# Nanobody variants against Orientia purine nucleoside phosphorylase

Target, purine nucleoside phosphorylase from Orientia: MQNLIPDNISYKFFDKSFIQSSGVYSLSHQDNKTINSKQVANNRQLVINYFSAKGLMILNQKHGNSVYYAKEINCMHEPIADGVVTNLSQLILGIQTADCVPVLLFDRDGTTIGAAHCGWRGTKANILKNVIYLMRNLNNMVNIKAIVGPAIQQASYEVDQNLYSAFIQENSDYQSFFKPLDFDGKFLFDLVGLVQAKLLEENVEIVKVYQDNTYLLPKLYPSYRRDRHINYHILSTIVINNA

Starting nanobody, numbered sequentially along the chain: QVQLVETGGGLVQPGGSLRLSCTASGFISKWSIMNWVRQAPGKGLEWLSGIYGVPKFTYYADSVKGRFTISRDNAKNTLYLQMNSLQPDDTAVYFCAKQSISASFKPGNIGGMDYWGQGTQVTVSS

Backbone model:
Amino acid sequence: MQNLIPDNISYKFFDKSFIQSSGVYSLSHQDNKTINSKQVANNRQLVINYFSAKGLMILNQKHGNSVYYAKEINCMHEPIADGVVTNLSQLILGIQTADCVPVLLFDRDGTTIGAAHCGWRGTKANILKNVIYLMRNLNNMVNIKAIVGPAIQQASYEVDQNLYSAFIQENSDYQSFFKPLDFDGKFLFDLVGLVQAKLLEENVEIVKVYQDNTYLLPKLYPSYRRDRHINYHILSTIVINNA
Amino acid sequence: QVQLVETGGGLVQPGGSLRLSCTASGFISKWSIMNWVRQAPGKGLEWLSGIYGVPKFTYYADSVKGRFTISRDNAKNTLYLQMNSLQPDDTAVYFCAKQSISASFKPGNIGGMDYWGQGTQVTVSS
């Protein structure tokens, strides 16, 4: 395992166990009346301290395919994007999820890192291709590796005919990620499997896939599908340490 | 419905080479993984090699690494296994098997293979 991930790369999926041990419940400026901007800033500082880093990049995620190139440790705004790339050391890249698939990316030498929020819309719209393309263009790197974090698993991800048809009309190969249910018009969707396929299609080596089903593990993970409304997310993070 | 048919088995002397083919009829997704698995007499199934529909990533069991080469011809819907430096303990029935990519994907997960060929016999003997 250590040979597959460079020594100068650190990553972590911050879940409820971190929240319970630190009292941290939110890592974003959400429209949530139970937490304020000062508490969010304090919670983000705990993440920065965990890595002994200099900054934390948080996005304004919209389930799209836009990618932000982070060129500064201290960004005053949360860029509208669902992917982020940097070649700066000590800048933590953060992706927030509750059921959607977080993907962390790095090159073999740990000189460029990326992170992506992979919901079904963004995955279909090639968010991963866009992140990988930017990473390769920055340092002419072809050896990209990925870690796939906790997400909703197929057994818990019921979707309707409209979503199924949107995929199949584009490409019938997508049927491999759907399992029909006993009643008409419903399917179990393997979004994590599709994310893996999109990574492999771009010649990315997947070094780890977390098997945790966020829907089935309420003690550890938030889940929009299970809880309908949530005020915190998994924060999936990756950083280049000083070598 | 997918059907897989292996060909190219036979008798070969120690140190020899053999090339197996597996032709698929029916739909194979470009994201499916195709595998070679063997069963020696009196033994269980042993995974040997796997290849993605995008052929950049190949995987080999340690027992065959360096001797066996997996390849895939998408136009012919055919999977190949080039076997070199064959020894008597390579004697087995050789199967091709399809594995769909999934959240539980692991290269060589025999329990995750959903379509199997009938097998072709390879015998390595003087």

All structures and binding outcomes here are computed predictions, and none has been measured in an experiment.

## CDR1 and CDR2 along the target's helices

Design 1 makes the replacement W31L in the starting nanobody, our initial template (the best design so far). In CDR1, W31 rests against the target's helical residues D173, Y174, F177, A197 and E201. Does W31L disrupt the modelled association?

Prediction: Yes, association is disrupted. The binder has no reliable placement, which suggests that this template depends on the broad tryptophan ring to settle on the helices.

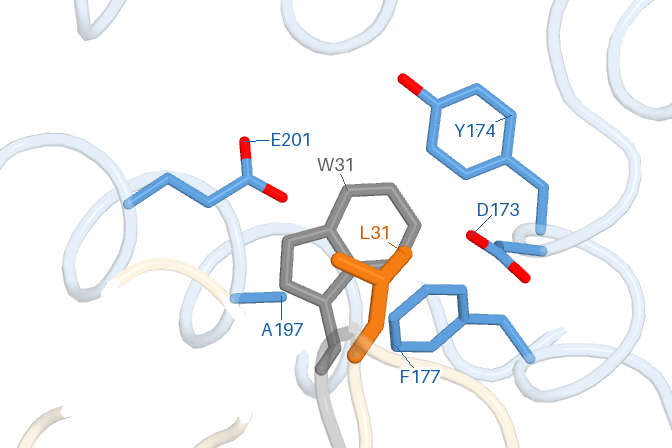
W31L, with the old side chain in gray, the new one in orange, and target D173, Y174, F177, A197 and E201 in blue. These views use one predicted model apiece and draw its polar contacts as dashes; some don't hold up in repeat predictions, and the text doesn't count them.

Design 2 puts a smaller aromatic ring where W31 meets those helices. Does W31F push the predicted affinity up or down?

Prediction: Down. The binding position is again uncertain. Aromatic character alone seems insufficient here, perhaps because phenylalanine lacks tryptophan's reach and its ring NH.

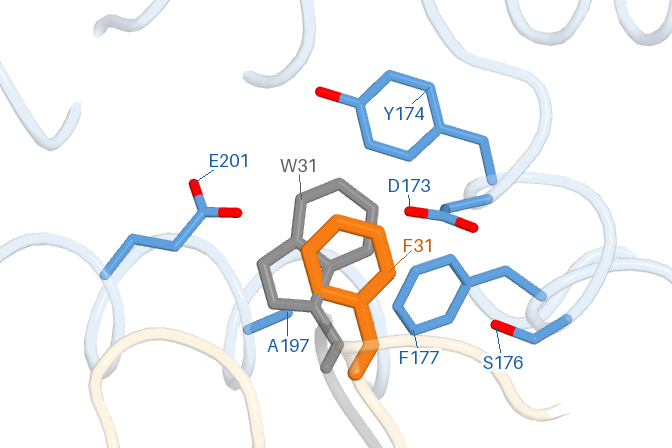
W31F beside target D173, Y174, S176, F177, A197 and E201.

Design 3 changes Y52, a CDR2 residue that lies against target L200. Is Y52I expected to improve on the template?

Prediction: No, the two are roughly equal, and Y52 stays. Isoleucine still touches L200, while binder I101 gains a contact with target G193. An aliphatic side chain apparently serves this leucine about as well as tyrosine does.

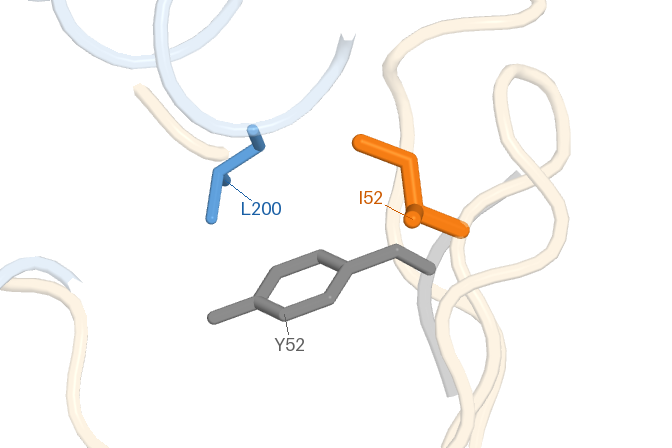
Y52I beside target L200.

Design 4 exchanges W31, which spans the target surface around F177 and E201, for a flexible, positively charged lysine. Does W31K disrupt the computed association?

Prediction: Yes, it does. No dependable binding arrangement emerges. Although acidic target residues lie nearby, a positive charge probably cannot make up for the lost nonpolar packing.

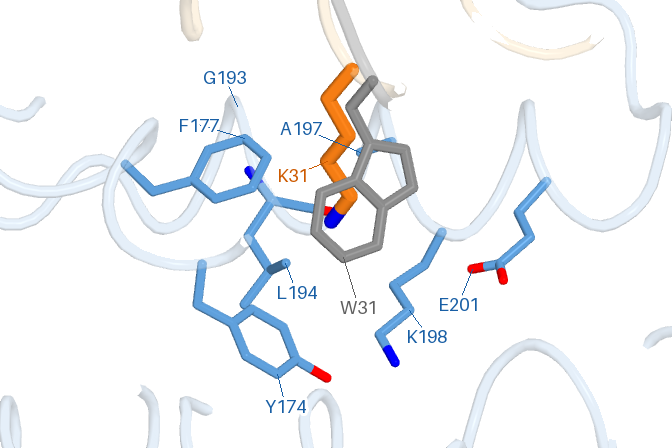
W31K laid onto the template's pose, with target residues including Y174, F177, A197 and E201.

Design 5 alters K56 in CDR2, which has no consistent contact with the target in this template. Would you expect K56H to move affinity up or down?

Prediction: Down. The binder cannot be placed with confidence, a result that the contacts do not explain.

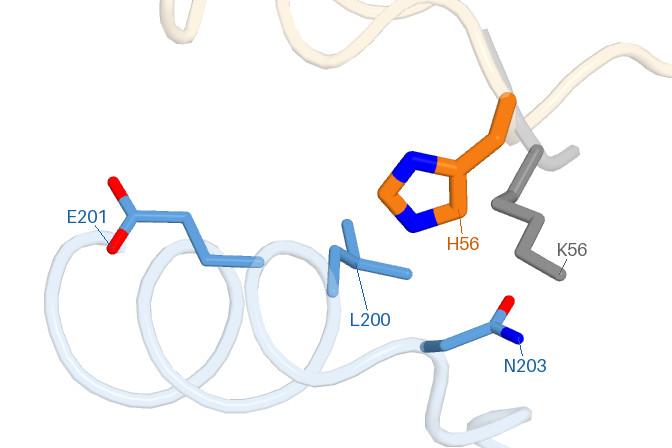
K56H with target L200, E201 and N203.

Design 6 changes K30, the CDR1 lysine that forms a salt bridge with target E201. Is K30H predicted to be an improvement?

Prediction: No, a step backward. The complex has no well-defined arrangement. Histidine is shorter than lysine and mostly uncharged at neutral pH, so loss of the salt bridge is a likely cause.

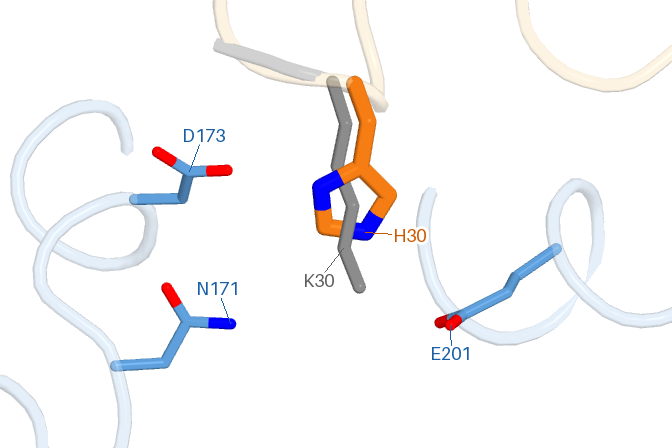
K30H with target N171, D173 and E201.

Design 7 lengthens the side chain of S29, a CDR1 residue that only grazes target S176. Does S29Q disturb the modelled association?

Prediction: No, association is essentially unaffected. Glutamine finds no lasting partner on the target, so this peripheral side chain probably contributes little either way. The starting nanobody remains the template.

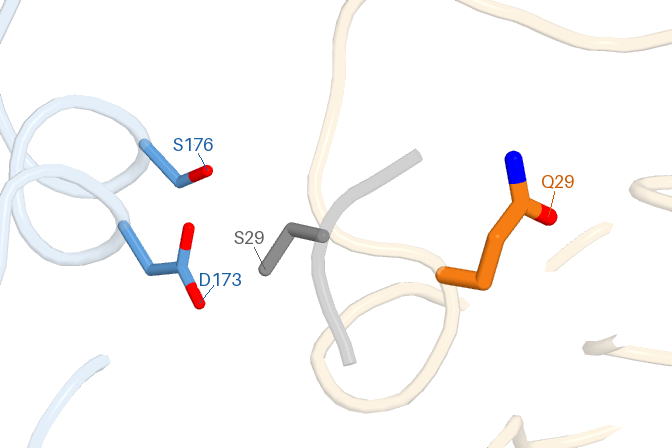
S29Q with target D173 and S176.

## CDR3 and the flank of CDR2

Design 8 changes S102 in CDR3, whose backbone hydrogen-bonds to Q196 on a target helix. Does S102I raise or lower the predicted affinity?

Prediction: It lowers it. The binder no longer adopts a reliable position. A backbone bond can still depend on the side chain, and branched isoleucine may hinder the loop shape that presents it.

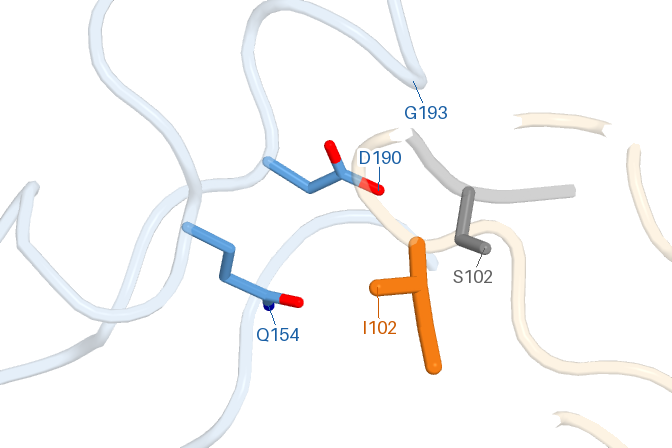
S102I with target Q154, D190 and G193.

Design 9 keeps a hydroxyl at binder position 102, the backbone partner of target Q196, but mounts it on a large ring. Should S102Y improve on the template?

Prediction: No, it is a step backward, again with no trustworthy placement. Both bulky replacements fare worse, suggesting that serine's small size suits this part of the loop.

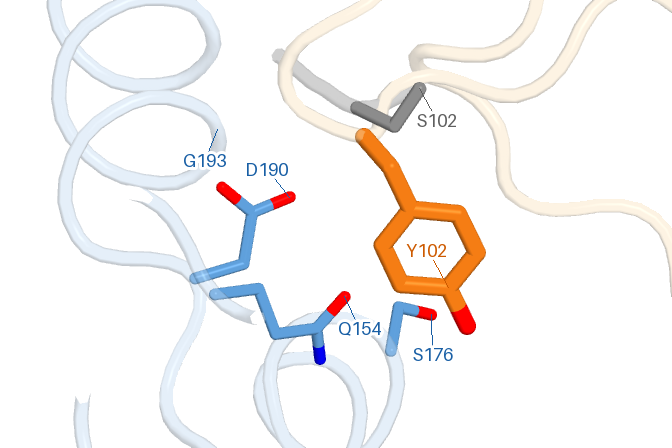
S102Y with target Q154, S176, D190 and G193.

Design 10 removes the CDR2 side chain of F57, which covers target L200 and the nearby N203, V204 and E205. Does F57G disrupt the computed association?

Prediction: No, association is about the same, and the template keeps F57. Glycine makes no steady contact, but binder S29 gains a hydrogen bond to the backbone of target D173, which binder K30 now also touches. These gains may offset the loss, or the ring may contribute little.

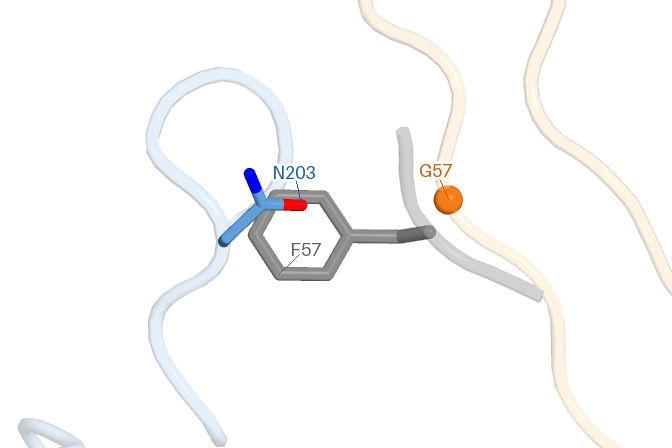
F57G near target N203, with the old binder laid onto the new pose.

Design 11 enlarges I101, a CDR3 residue that sits against target F177 and Q196. Which way does I101W push the predicted affinity?

Prediction: Neither direction, it seems, so I101 stays. Tryptophan keeps those contacts, reaches target G193, A197 and L200, and hydrogen-bonds to the G193 backbone. Binder S29 gains hydrogen bonds to target S176 and the D173 backbone, while binder F57 loses target V204 and E205. The larger ring may shift the binder, trading contacts without a net benefit.

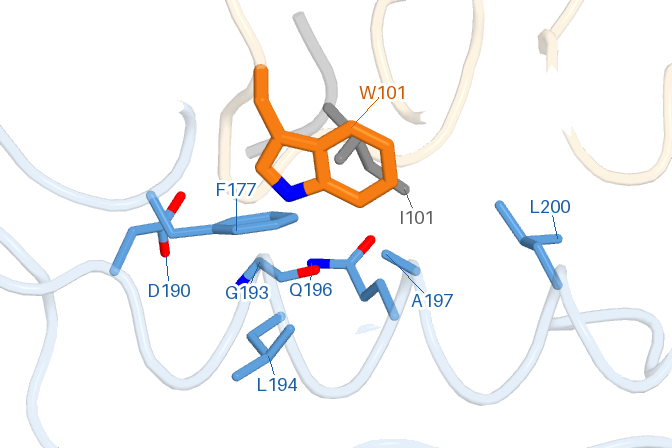
I101W among target residues including F177, G193, Q196, A197 and L200.

## CDR2 around target L200

Design 12 removes the hydroxyl from binder Y52, keeping the ring that meets target L200. Is Y52F predicted to improve on the template?

Prediction: Yes, an improvement, and Y52F is carried forward. F52 still touches L200. Binder K30 now meets target D173, binder P55 meets target E201, and the backbone of binder A103 hydrogen-bonds to target D190, although binder F57 loses target N203, V204 and E205. Since isoleucine brought no gain, this site may prefer a ring without a polar tip.

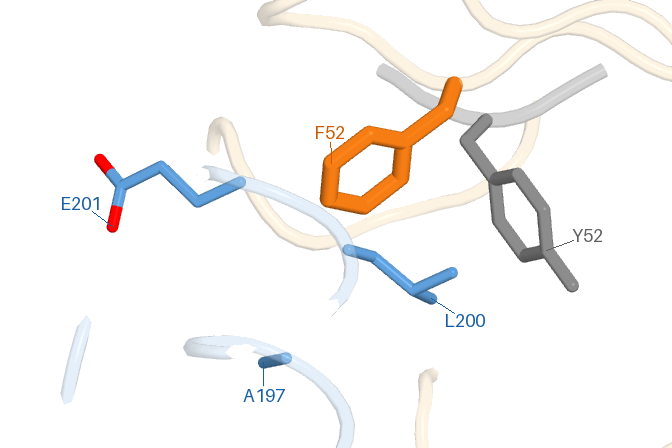
Y52F with target A197, L200 and E201.

Design 13 changes binder P55, which lies against target E201 and N203 in the new template. Does P55S disrupt the modelled association?

Prediction: No, association is promoted, and the template becomes Y52F+P55S. Serine hydrogen-bonds to the backbone of target L200, and binder F57 regains target N203, V204 and E205. Proline cannot donate a hydrogen bond, so the gain plausibly comes from the new bond, perhaps helped by a less constrained loop.

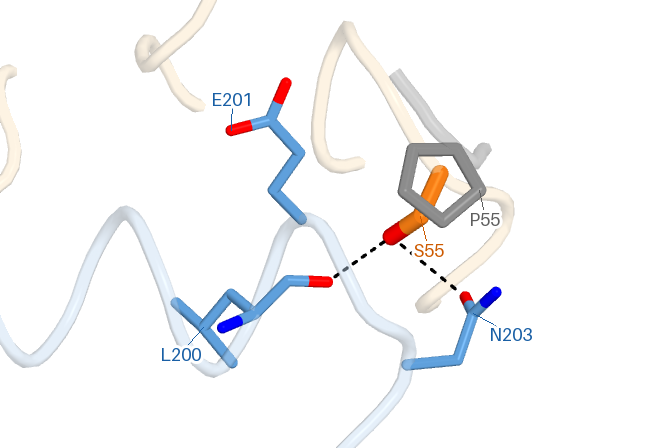
P55S with target L200, E201 and N203.

Design 14 puts a compact, branched side chain in place of binder F57, which spreads over target L200, N203, V204 and E205. Does F57I send the computed affinity up or down?

Prediction: Up, making Y52F+P55S+F57I the template. Isoleucine touches only L200 and N203. Together with the neutral glycine result on the earlier template, this suggests that a good fit near L200 matters more than the area covered.

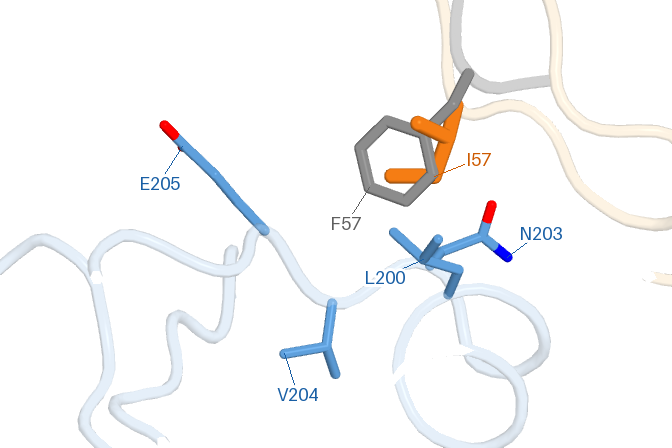
F57I with target L200, N203, V204 and E205.

## Across the binding loops

Design 15 returns to binder W31, which now lies against target D173, Y174, F177 and A197 and hydrogen-bonds to E201. Is W31L expected to be an improvement on this template?

Prediction: No, roughly equal, and W31 stays. Leucine touches target D173, Y174, F177 and E201. Binder F27 and K30 stop packing against D173, but the K30 backbone gains a hydrogen bond to it. The same replacement harmed the starting nanobody, so the revised CDR2 probably makes the binder less dependent on tryptophan.

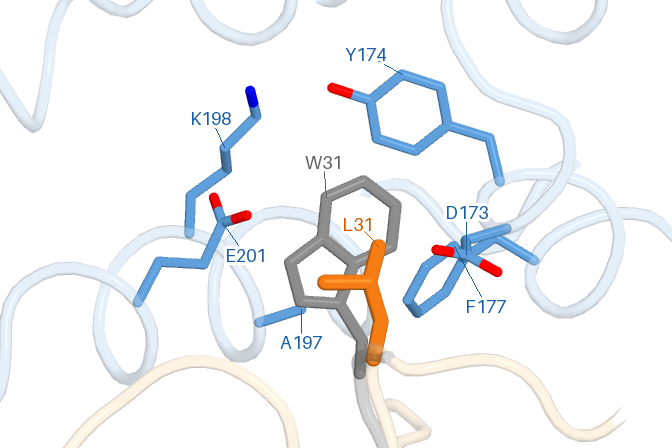
W31L with target D173, Y174, F177, A197, K198 and E201.

Design 16 changes Y59, a CDR2 residue that only brushes target L200. Does Y59M disrupt the predicted association?

Prediction: Yes, severely, and Y59 is kept. Methionine has no stable target contact, and the hydrogen bond from the backbone of binder K56 to target N203 disappears. Tyrosine may support the shape of CDR2 in a way that flexible methionine cannot.

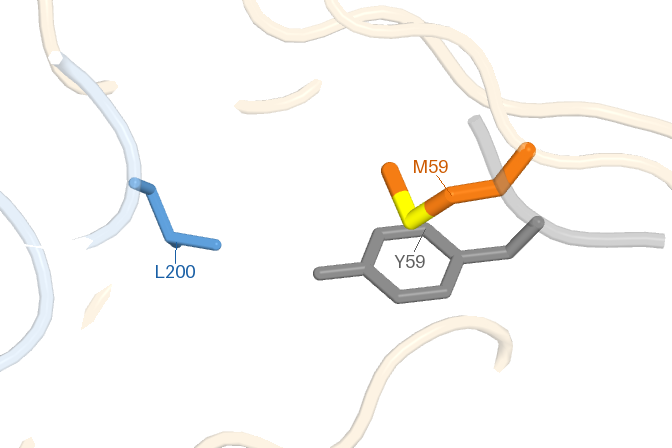
Y59M with target L200.

Design 17 enlarges A103 in CDR3, which touches target V192 and hydrogen-bonds through its own backbone to target D190, Q196 and Q211. Does A103H move the modelled affinity up or down?

Prediction: Apparently neither, so the template is unchanged. Histidine preserves those interactions and adds packing and a further hydrogen bond with D190. The backbone probably does most of the work, and the cost of taking histidine out of water may cancel its added contacts.

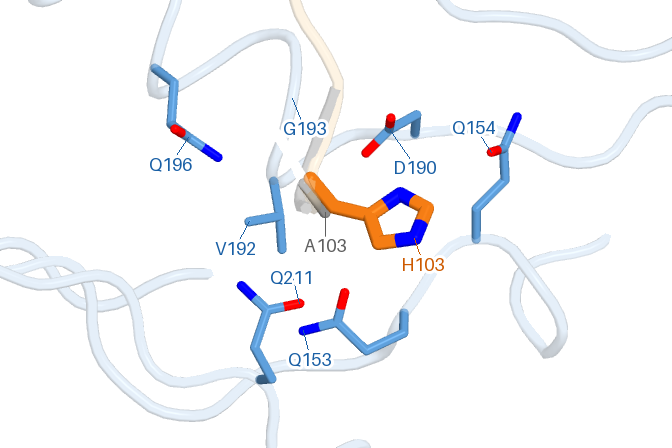
A103H with target residues including D190, V192, Q196 and Q211.

## What the target wants from a binder

The best design overall is Y52F+P55S+F57I, from design 14. It is predicted to be far better than the starting nanobody, and its interface is modelled with confidence.

Final sequence: QVQLVETGGGLVQPGGSLRLSCTASGFISKWSIMNWVRQAPGKGLEWLSGIFGVSKITYYADSVKGRFTISRDNAKNTLYLQMNSLQPDDTAVYFCAKQSISASFKPGNIGGMDYWGQGTQVTVSS

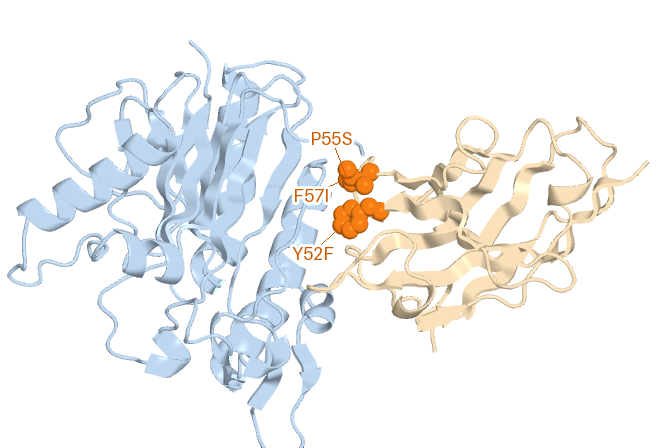
The whole final complex, with the target in pale blue, the binder in pale orange and the side chains of Y52F+P55S+F57I as orange spheres.

The predictions favor a CDR2 fitted around target L200, E201 and N203. That means a nonpolar ring at binder position 52, a small hydrogen-bond donor at 55 and a compact hydrophobic side chain at 57. They also favor keeping K56 and Y59, even though Y59 makes little direct contact.

In CDR1, they favor a positive K30 opposite target E201 and a hydrophobic residue at 31 against target Y174 and F177. Tryptophan is the safer choice, since leucine matches it only with the revised CDR2. In CDR3, they favor a hydrophobic residue at 101 beside target F177 and a small serine at 102, with the loop's backbone bonding to target D190, Q196 and Q211.

The predictions argue against bulk at binder position 102, histidine at 30 or 56, lysine or phenylalanine at 31 (all tested on the starting nanobody), and especially methionine at 59. Larger side chains at 101 and 103 add contacts but bring no predicted gain.